The starting design was a 66-residue minibinder, set against the W2 domain of human eIF5-mimic protein 2.

The target sequence: NQQTIGARKELQKELQEQMSRGDPFKDIILYVKEEMKKNNIPEPVVIGIVWSSVMSTVEWNKKEELVAEQAIKHLKQYSPLLAAFTTQGQSELTLLLKIQEYCYDNIHFMKAFQKIVVLFYKAEVLSEEPILKWYKDAHVAKGKSVFLEQMKKFVEWLKNAEEESESE

The starting binder: RRRRDRRGGRRIRLDYVEDENGQWYFAIVFEGAGEENAEITEDNSSFFPIEREEQLEFYKEEAERR

In silico complex, binder last:
């Protein structure tokens, strides 16, 4: 766990600047991958940084009752960037925990958790296995009982869905 | 990484519905195999009340992109 705090802070700051400039996702992805190699930062750590940077660039220009929708629109736009760093199950689980923390800490997002997770499932940022693991996790986490209730029908549907064929 | 929401006939559909009192809802519809455009029921859907017209327009766009 020898992550340098300085390197992570610099990565987050530069990401926010690149996003604010409107840099193409391709360029942002290349930069992050180079920094991951240079500083030996594992993907599960990187996706947390990318998540935080994406959320910090949401344009909050609507009434408070619409903040969840503003964030959902923003997250849909940024799904390809997030997907580039959710290639491992541990990274997906980390992203789920970050979403959970955000929804718990921000009053207008308490009922948005399922919407965001379903959005990311449809966008292939999050897959079935990490979502099921999150649902079964015995660890105490912020507001988990509330979010488990929200997710019940989705998780039941995932458990009963037939798996996609792996071959053509 | 595998996509599990489109093959095998199972899909997640986004929709919006109005109840008998004029209350609009955003609906996430969990469709079974071979059930394209399944009827929305309490058993197969999660419902989110829509309180403002701007929210309704947002979720209409989300549903129509599907």
């Amino acid at each position: 766990n020898q992550q340098t705090i300085g390197a992570r802070k610099e990565l987050q700051k530069e990401l926010q600047e690149q996003m604010s400039r409107g840099d193409p996702f391709k360029d942002i992805i290349l930069y992050v991958k180079e920094e991951m190699k240079k500083n030996n930062i594992p993907e599960p750590v990187v996706i947390g940084i990318v998540w935080s940077s994406v959320m910090s660039t949401v344009e909050w220009n609507k009434k408070e009752e619409l903040v969840a929708e503003q964030a959902i629109k923003h997250l849909k736009q940024y799904s390809p960037l997030l997907a580039a760093f959710t290639t491992q199950g541990q990274s997906e689980l980390t992203l789920l925990l970050k979403i959970q923390e955000y929804c718990y800490d921000n009053i207008h997002f308490m009922k948005a958790f399922q919407k965001i997770v379903v959005l990311f499932y449809k966008a292939e940022v999050l897959s079935e296995e990490p979502i099921l693991k999150w649902y079964k996790d015995a660890h105490v986490a912020k507001g988990k009982s509330v979010f488990l209730e929200q997710m019940k029908k989705f998780v039941e549907w995932l458990k009963n869905a037939e798996e996609e064929s792996e071959s053509e | 990484r595998r996509r599990r929401d489109r093959r095998g006939g199972r899909r997640i559909r986004l929709d919006y519905v109005e109840d008998e009192n004029g209350q609009w809802y955003f609906a996430i519809v969990f469709e079974g195999a071979g059930e394209e455009n399944a009827e929305i029921t309490e058993d197969n859907s999660s419902f989110f009340p829509i309180e403002r017209e701007e929210q309704l327009e947002f979720y209409k766009e989300e549903a129509e992109r599907r």

Every structure here came from a model, and every effect on binding was predicted from those structures rather than measured.

The binder laid three strands and a helix across the target's helices. From its strands, Ile12, Ile28 and Phe30 covered a largely hydrophobic patch around target Val118, Tyr121, Phe154 and Trp157, while Phe26 and Phe48 leaned on target Lys115. Its helix ran along the target from Glu65 to Lys76, and its arginine-rich tail reached toward the target's acidic end. At each step, the comparison was with the parent, meaning the best design up to that point.

## Step 1: Ser46

Glutamine in place of Ser46, on the binder's third strand, was expected to reduce affinity sharply. The serine had made a hydrogen bond to target Gln114. Glutamine kept that bond and added another to the backbone of target Gln150, but the binder shifted, and its Phe26 came away from target Lys115. The longer side chain probably could not fit without disturbing other contacts, and serine stayed.

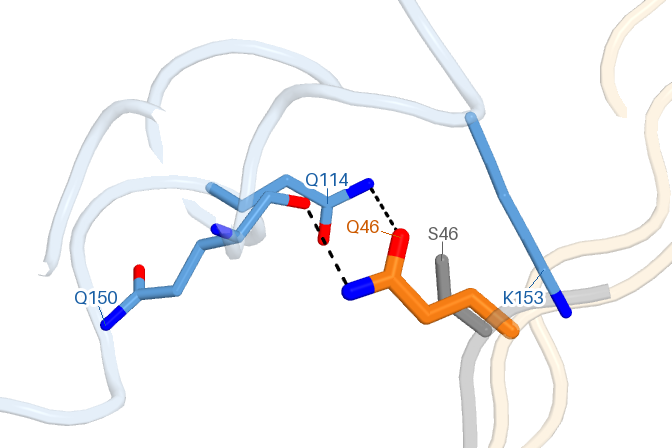
Glutamine (orange) in place of binder Ser46 (gray), with target Gln114, Gln150 and Lys153 in blue. These views use one predicted model apiece and draw its polar contacts as dashes; the discussion ignores those that don't recur across predictions.

## Step 2: Ser45 and Glu54

Two mutations came together, glutamine in place of Ser45 on the third strand and phenylalanine in place of Glu54 on the helix, and predicted affinity fell steeply. In the parent, Ser45 had made a backbone hydrogen bond to target Lys153, and Glu54 had rested against target Leu66. The variant could not be placed reliably on the target, and neither mutation could be singled out. Both were dropped.

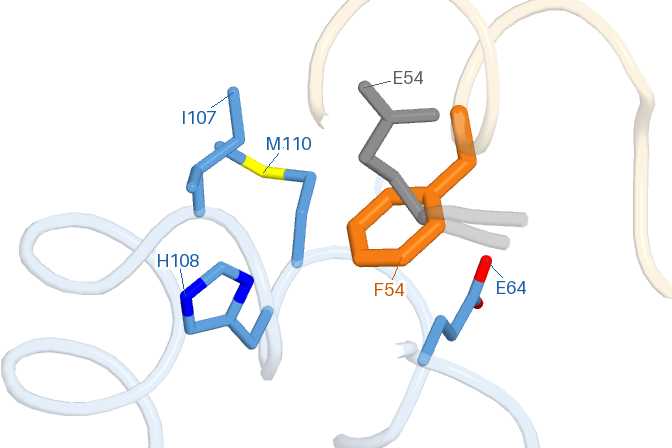
Phenylalanine in place of binder Glu54, with the parent overlaid and target Glu64, Ile107, His108 and Met110 drawn.

## Step 3: Ser45

On its own, glutamate in place of Ser45 was expected to reduce affinity greatly. An acid near target Lys153 might have looked attractive, but the serine's bond to that residue had been a backbone one, and with glutamate no dependable binding arrangement emerged. Both longer replacements had now fared badly, which suggested that a small side chain suited this spot. The parent stood.

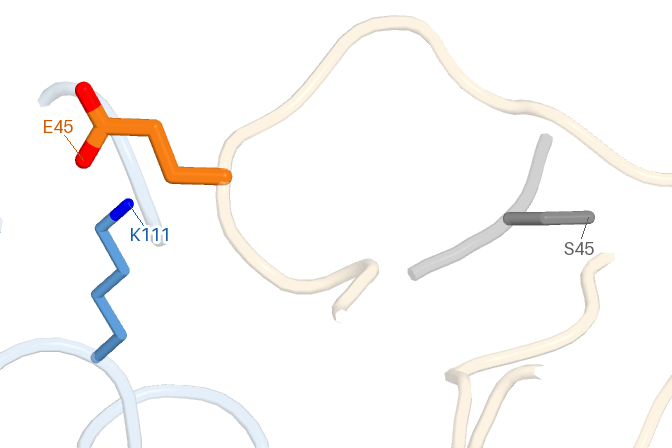
Glutamate in place of binder Ser45, with the parent overlaid and target Lys111 drawn.

## Step 4: Ile28

Valine in place of Ile28, on the second strand, was expected to reduce affinity. Isoleucine had touched both Gln114 and Val118 of the target. Valine, one carbon smaller, reached only Val118, and the binder settled differently. That extra carbon apparently helped fill the interface, so isoleucine was kept.

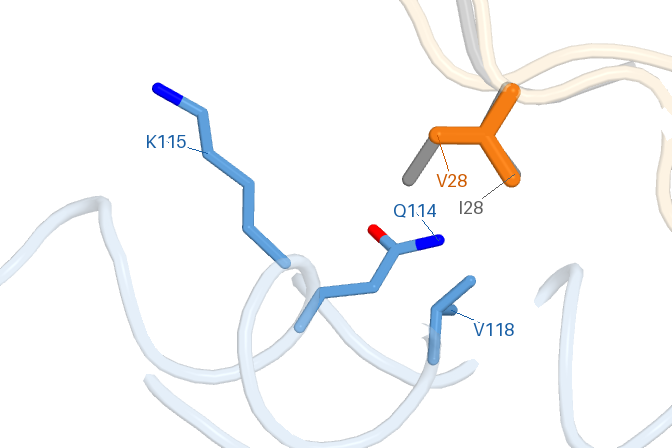
Valine in place of binder Ile28, beside target Gln114, Lys115 and Val118.

## Step 5: Tyr59

With arginine in place of Tyr59 on the binder's helix, a large reduction in affinity was expected. Tyrosine had lain against target Glu69 and hydrogen-bonded to both that residue and target Lys115. Arginine held no lasting contact, and as the binder moved, its Glu54 lost target Leu66. A rigid, neutral ring with a hydroxyl seemed better suited to bridging an acid and a base than a flexible cation did. Tyrosine remained.

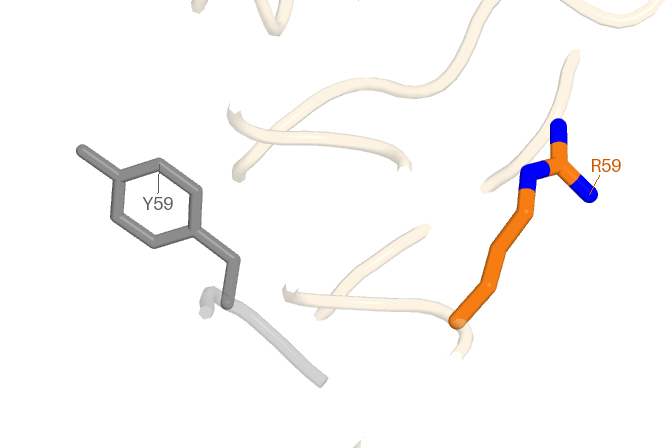
Arginine in place of binder Tyr59, with the parent laid over the variant.

## Step 6: Arg4

Out in the tail, tyrosine in place of Arg4 was expected to leave affinity about the same. The arginine had no regular partner, whereas the tyrosine settled against target Tyr121. The pose shifted too, bringing binder Arg1 onto target Thr87. These added contacts brought no clear benefit, perhaps because ordering a flexible tail has a cost, and the mutation was not carried forward.

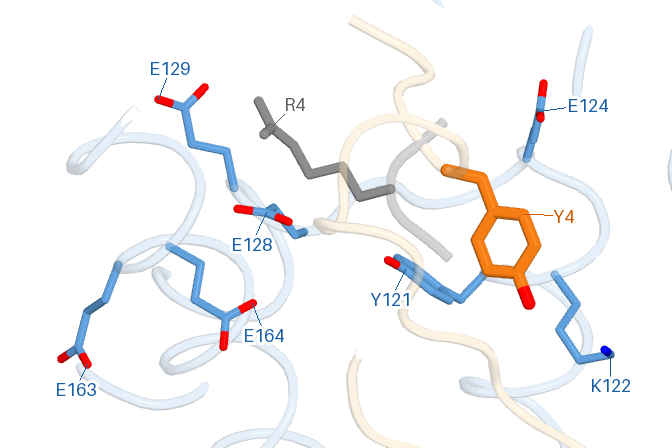
Tyrosine in place of binder Arg4, with target residues including Tyr121, Lys122, Glu124 and Glu128.

## Step 7: Ile12 and Ser46

Leucine in place of Ile12 on the first strand, together with leucine in place of Ser46, was expected to reduce affinity severely. Ile12 had nestled among target Val118, Tyr121, Lys122, Phe154 and Trp157. Leucine kept the backbone bond to Lys122 but packed against only Tyr121 and Trp157. At binder position 46, the hydrogen bond to target Gln114 gave way to packing against Gln114 and Lys153, and the binder shifted. Poorer filling at one site or added bulk at the other could have been responsible. Neither mutation was kept.

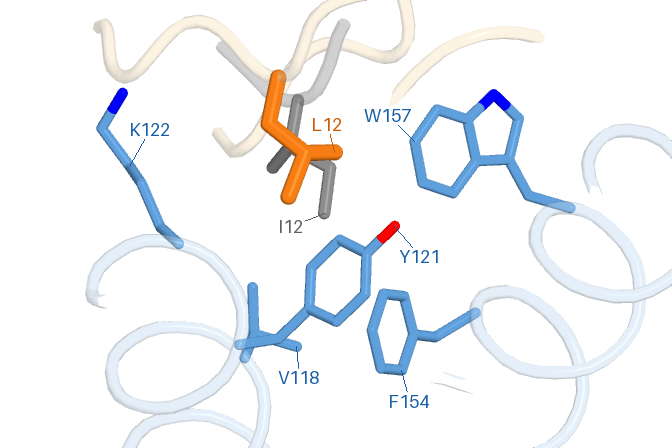
Leucine in place of binder Ile12, among target Val118, Tyr121, Lys122, Phe154 and Trp157.

## Step 8: Arg7

Little change in affinity was expected from histidine in place of Arg7. This tail arginine had made no consistent contact, and histidine both lay against target Tyr121 and hydrogen-bonded to it. Meanwhile the pose moved, and binder Ile12 lost its packing against target Lys122. The gains and losses may have cancelled, and the parent was retained.

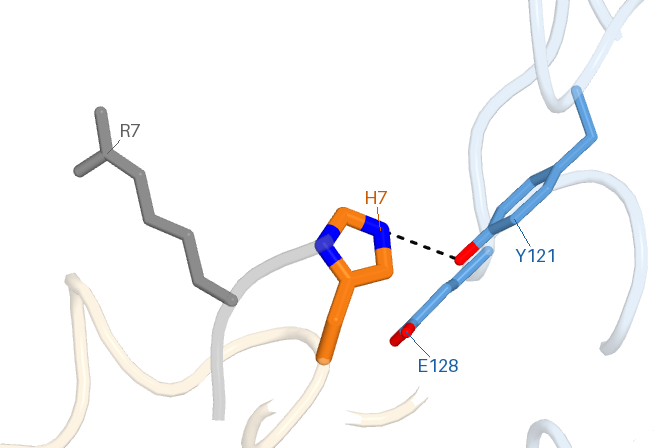
Histidine in place of binder Arg7, with the parent overlaid and target Tyr121 and Glu128 drawn.

## Step 9: Glu54

Valine in place of Glu54 brought a large drop in expected affinity. The glutamate had rested on target Leu66, so a hydrophobic replacement might have seemed reasonable, yet the variant's position on the target was left uncertain. Valine is short, branched and less comfortable in a helix. Since the phenylalanine variant had also fared badly, the site may have preferred a flexible, polar side chain. Glutamate stayed.

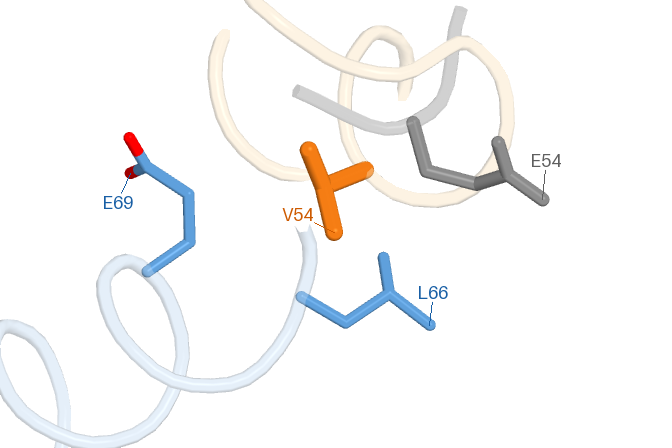
Valine in place of binder Glu54, with target Leu66 and Glu69.

## Step 10: Gln55

One residue along the helix, isoleucine in place of Gln55 was expected to reduce affinity heavily. Glutamine had hydrogen-bonded to target Glu69 and the backbone of target Glu65, while packing against Leu66 and Glu69. No trustworthy complex emerged with isoleucine. Its side chain cannot form hydrogen bonds, a plausible reason for the loss, and it was set aside.

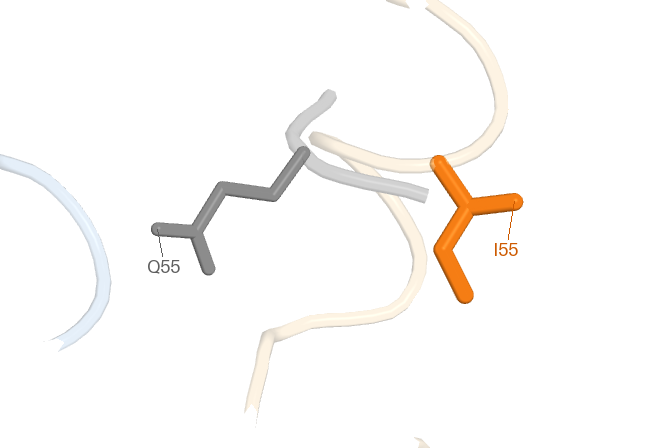
Isoleucine in place of binder Gln55, with the parent laid over the variant.

## Step 11: Phe30

Tyrosine in place of Phe30, on the second strand, lowered the expected affinity. The ring still sat against target Lys153, Phe154 and Trp157, and its new hydroxyl bonded to target Gln114. However, the binder shifted, and its Glu54 left target Leu66. Accommodating the hydroxyl may have cost more than the bond returned, so phenylalanine remained.

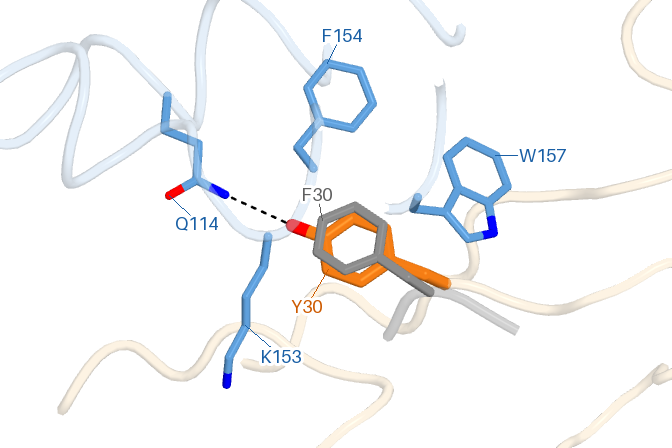
Tyrosine in place of binder Phe30, with target Gln114, Lys153, Phe154 and Trp157.

## Step 12: Ala27 and Gln55

This step combined valine in place of Ala27 with glutamate in place of Gln55, and the pair was expected to reduce affinity. Position 27, on the second strand, had no stable contact with the target before or after. Binder Glu55 still touched target Leu66, but it lost glutamine's hydrogen bonds and put a negative charge beside target Glu69. As with isoleucine, losing a hydrogen-bond donor was a likely cause, although an effect of valine on the fold could not be excluded. The parent was unchanged.

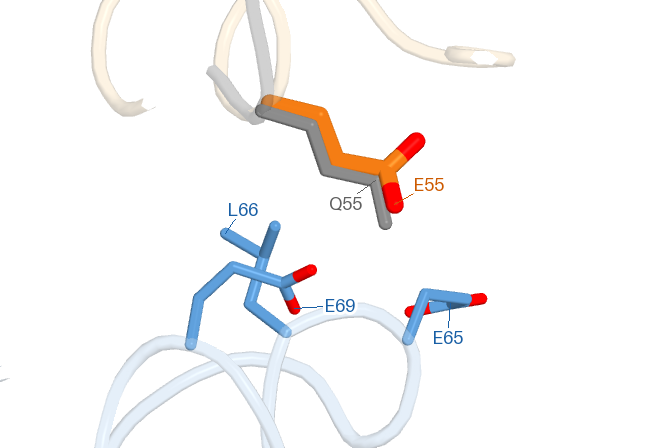
Glutamate in place of binder Gln55, near target Glu65, Leu66 and Glu69.

## Step 13: Phe58

A steep reduction in affinity was expected with lysine in place of Phe58. From the binder's helix, the ring had covered target Ile72 and lain against Glu69 and Lys73. The lysine variant found no convincing seat. Presumably a slim, charged chain was a poor substitute for a broad nonpolar face, especially next to a target lysine. Phenylalanine was kept.

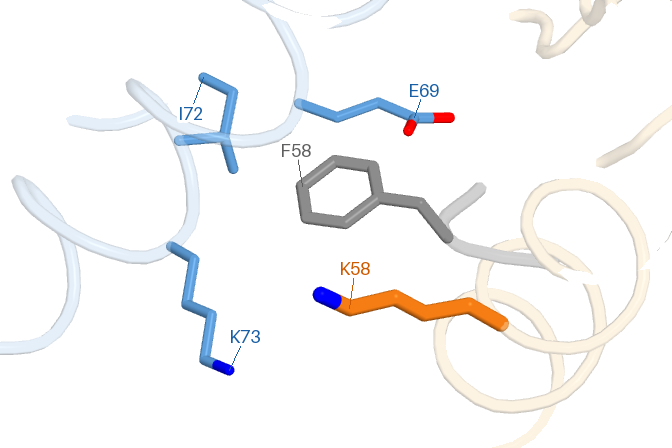
Lysine in place of binder Phe58, with target Glu69, Ile72 and Lys73.

## Step 14: Phe26 and Tyr59

Alanine in place of Phe26 on the second strand, paired with asparagine in place of Tyr59, was expected to reduce affinity drastically. Both aromatic residues had engaged target Lys115, the first by packing and the second through a hydrogen bond. With the smaller side chains, the modelled complex was too uncertain to interpret. Stripping those contacts probably hurt, though each mutation's share was unknown, and the starting design remained the parent.

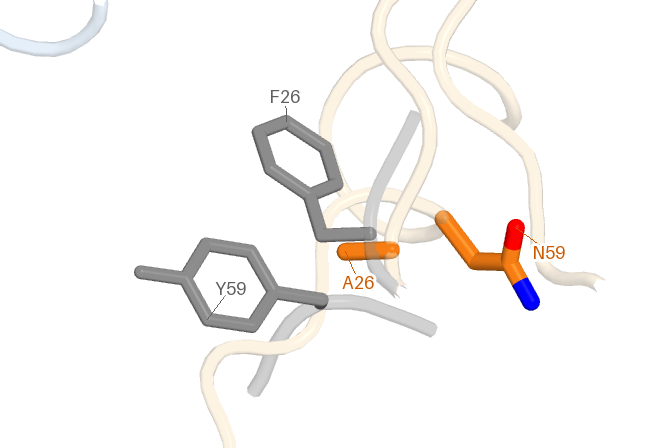
Alanine in place of binder Phe26 and asparagine in place of binder Tyr59, with the parent overlaid.

## Step 15: Arg52 and Arg65

Serine in place of Arg52, in the loop before the helix, paired with asparagine in place of Arg65 at the helix's far end, was expected to enhance affinity. Arg52 had touched target Glu65 but also sat near the positive Lys63, and Arg65 had sat near target Lys76. Serine now hydrogen-bonded to target Glu65, while asparagine had no fixed partner.

Nearby, binder Glu54 gained a salt bridge to target Lys63, though it also approached the negative Glu65, and binder Gln55 lost its bond to target Glu69. Relief of repulsion from the two lysines was a reasonable explanation, but the credit belonged to the pair. This variant became the parent.

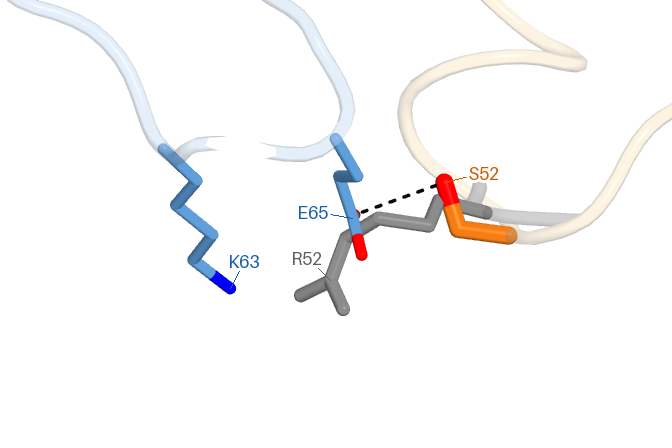
Serine in place of binder Arg52, with target Lys63 and Glu65.

## Step 16: Glu62

Leucine in place of Glu62, on the helix, was expected to enhance affinity slightly. Glutamate had formed a salt bridge with target Lys76, and leucine packed against that same residue. An exposed salt bridge often contributes little because water competes for both charges, so covering the lysine's hydrocarbon stem may have been a marginally better trade. Leucine was carried forward.

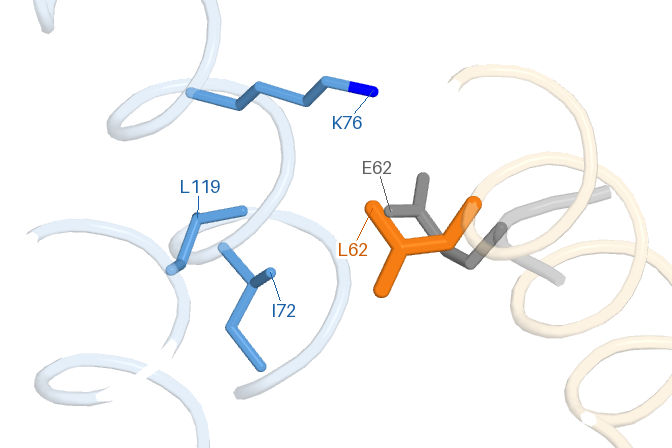
Leucine in place of binder Glu62, with target Ile72, Lys76 and Leu119.

## Step 17: Arg7

Asparagine in place of Arg7 left the expected affinity essentially level. In this parent, the arginine had a salt bridge to target Glu128, a hydrogen bond to Tyr121 and a contact with Ala161. Asparagine engaged only Tyr121, but the pose shifted and binder Arg3 took up a bridge to target Glu128. The tail's arginines seemed able to stand in for one another, and Arg7 stayed.

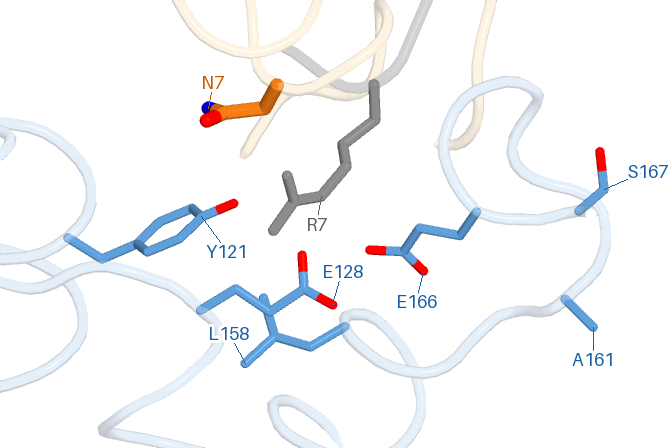
Asparagine in place of binder Arg7, with target residues including Tyr121, Glu128 and Ala161.

## Step 18: Arg66

At the binder's C-terminus, glutamine in place of Arg66 was expected to enhance affinity a little. The arginine had no persistent contact in the parent, and in the starting design it had lain near the like charge of target Lys122. Glutamine formed a hydrogen bond with that lysine. A neutral amide could probably approach where a cation could not, and the mutation joined the parent.

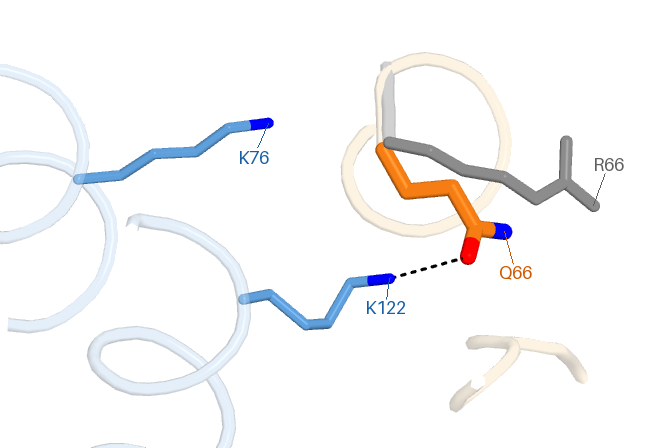
Glutamine in place of binder Arg66, with target Lys76 and Lys122.

## Step 19: Ile12

With valine in place of Ile12, affinity was expected to hold roughly steady. Valine kept the packing against target Tyr121, Lys122 and Trp157 and the backbone bond to Lys122, but no longer reached Val118 or Phe154. Like isoleucine, it branches next to the backbone and suits a strand, which may explain the tolerance. Leucine lacks that shape, though it had never been tried alone. Isoleucine was retained.

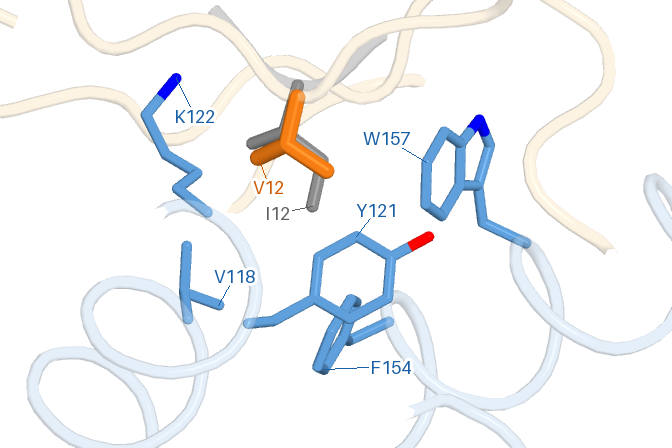
Valine in place of binder Ile12, among target Val118, Tyr121, Lys122, Phe154 and Trp157.

## The resulting design

The best design overall came from step 18: RRRRDRRGGRRIRLDYVEDENGQWYFAIVFEGAGEENAEITEDNSSFFPIESEEQLEFYKELAENQ

It carried serine in place of Arg52, leucine in place of Glu62, asparagine in place of Arg65 and glutamine in place of Arg66. Together these were expected to enhance affinity greatly over the start, and the interface was modelled with confidence. In that complex, binder Asn65 made a backbone hydrogen bond to target Lys76, while the contact from binder Leu62 was no longer consistently seen.

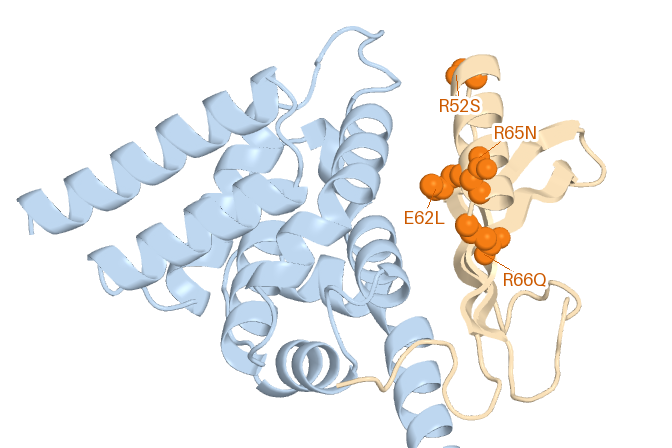
The whole final complex, with the target in pale blue, the binder in pale orange and the side chains that differ from the start as orange spheres.

So what did this target want from a binder? On the strands, the predictions favored hydrophobic side chains over target Val118, Phe154 and Trp157: isoleucine or valine at binder position 12, isoleucine at 28 and phenylalanine at 30. They favored small serines at 45 and 46, and the best design kept Phe26 and Phe48 against target Lys115. On the binder's helix, they favored glutamate at 54, a hydrogen-bond-donating glutamine at 55, phenylalanine at 58 over target Ile72, and tyrosine at 59 between target Glu69 and Lys115.

Around the rim, the predictions leaned toward neutral polar residues at binder positions 52, 65 and 66, and slightly toward leucine at 62, while mutations in the tail made little difference. They argued against adding bulk at the third strand's serines, giving up the interface's aromatic rings, putting hydrophobic residues at 54 or 55, and placing like charges beside target Lys63, Glu69, Lys76 or Lys122.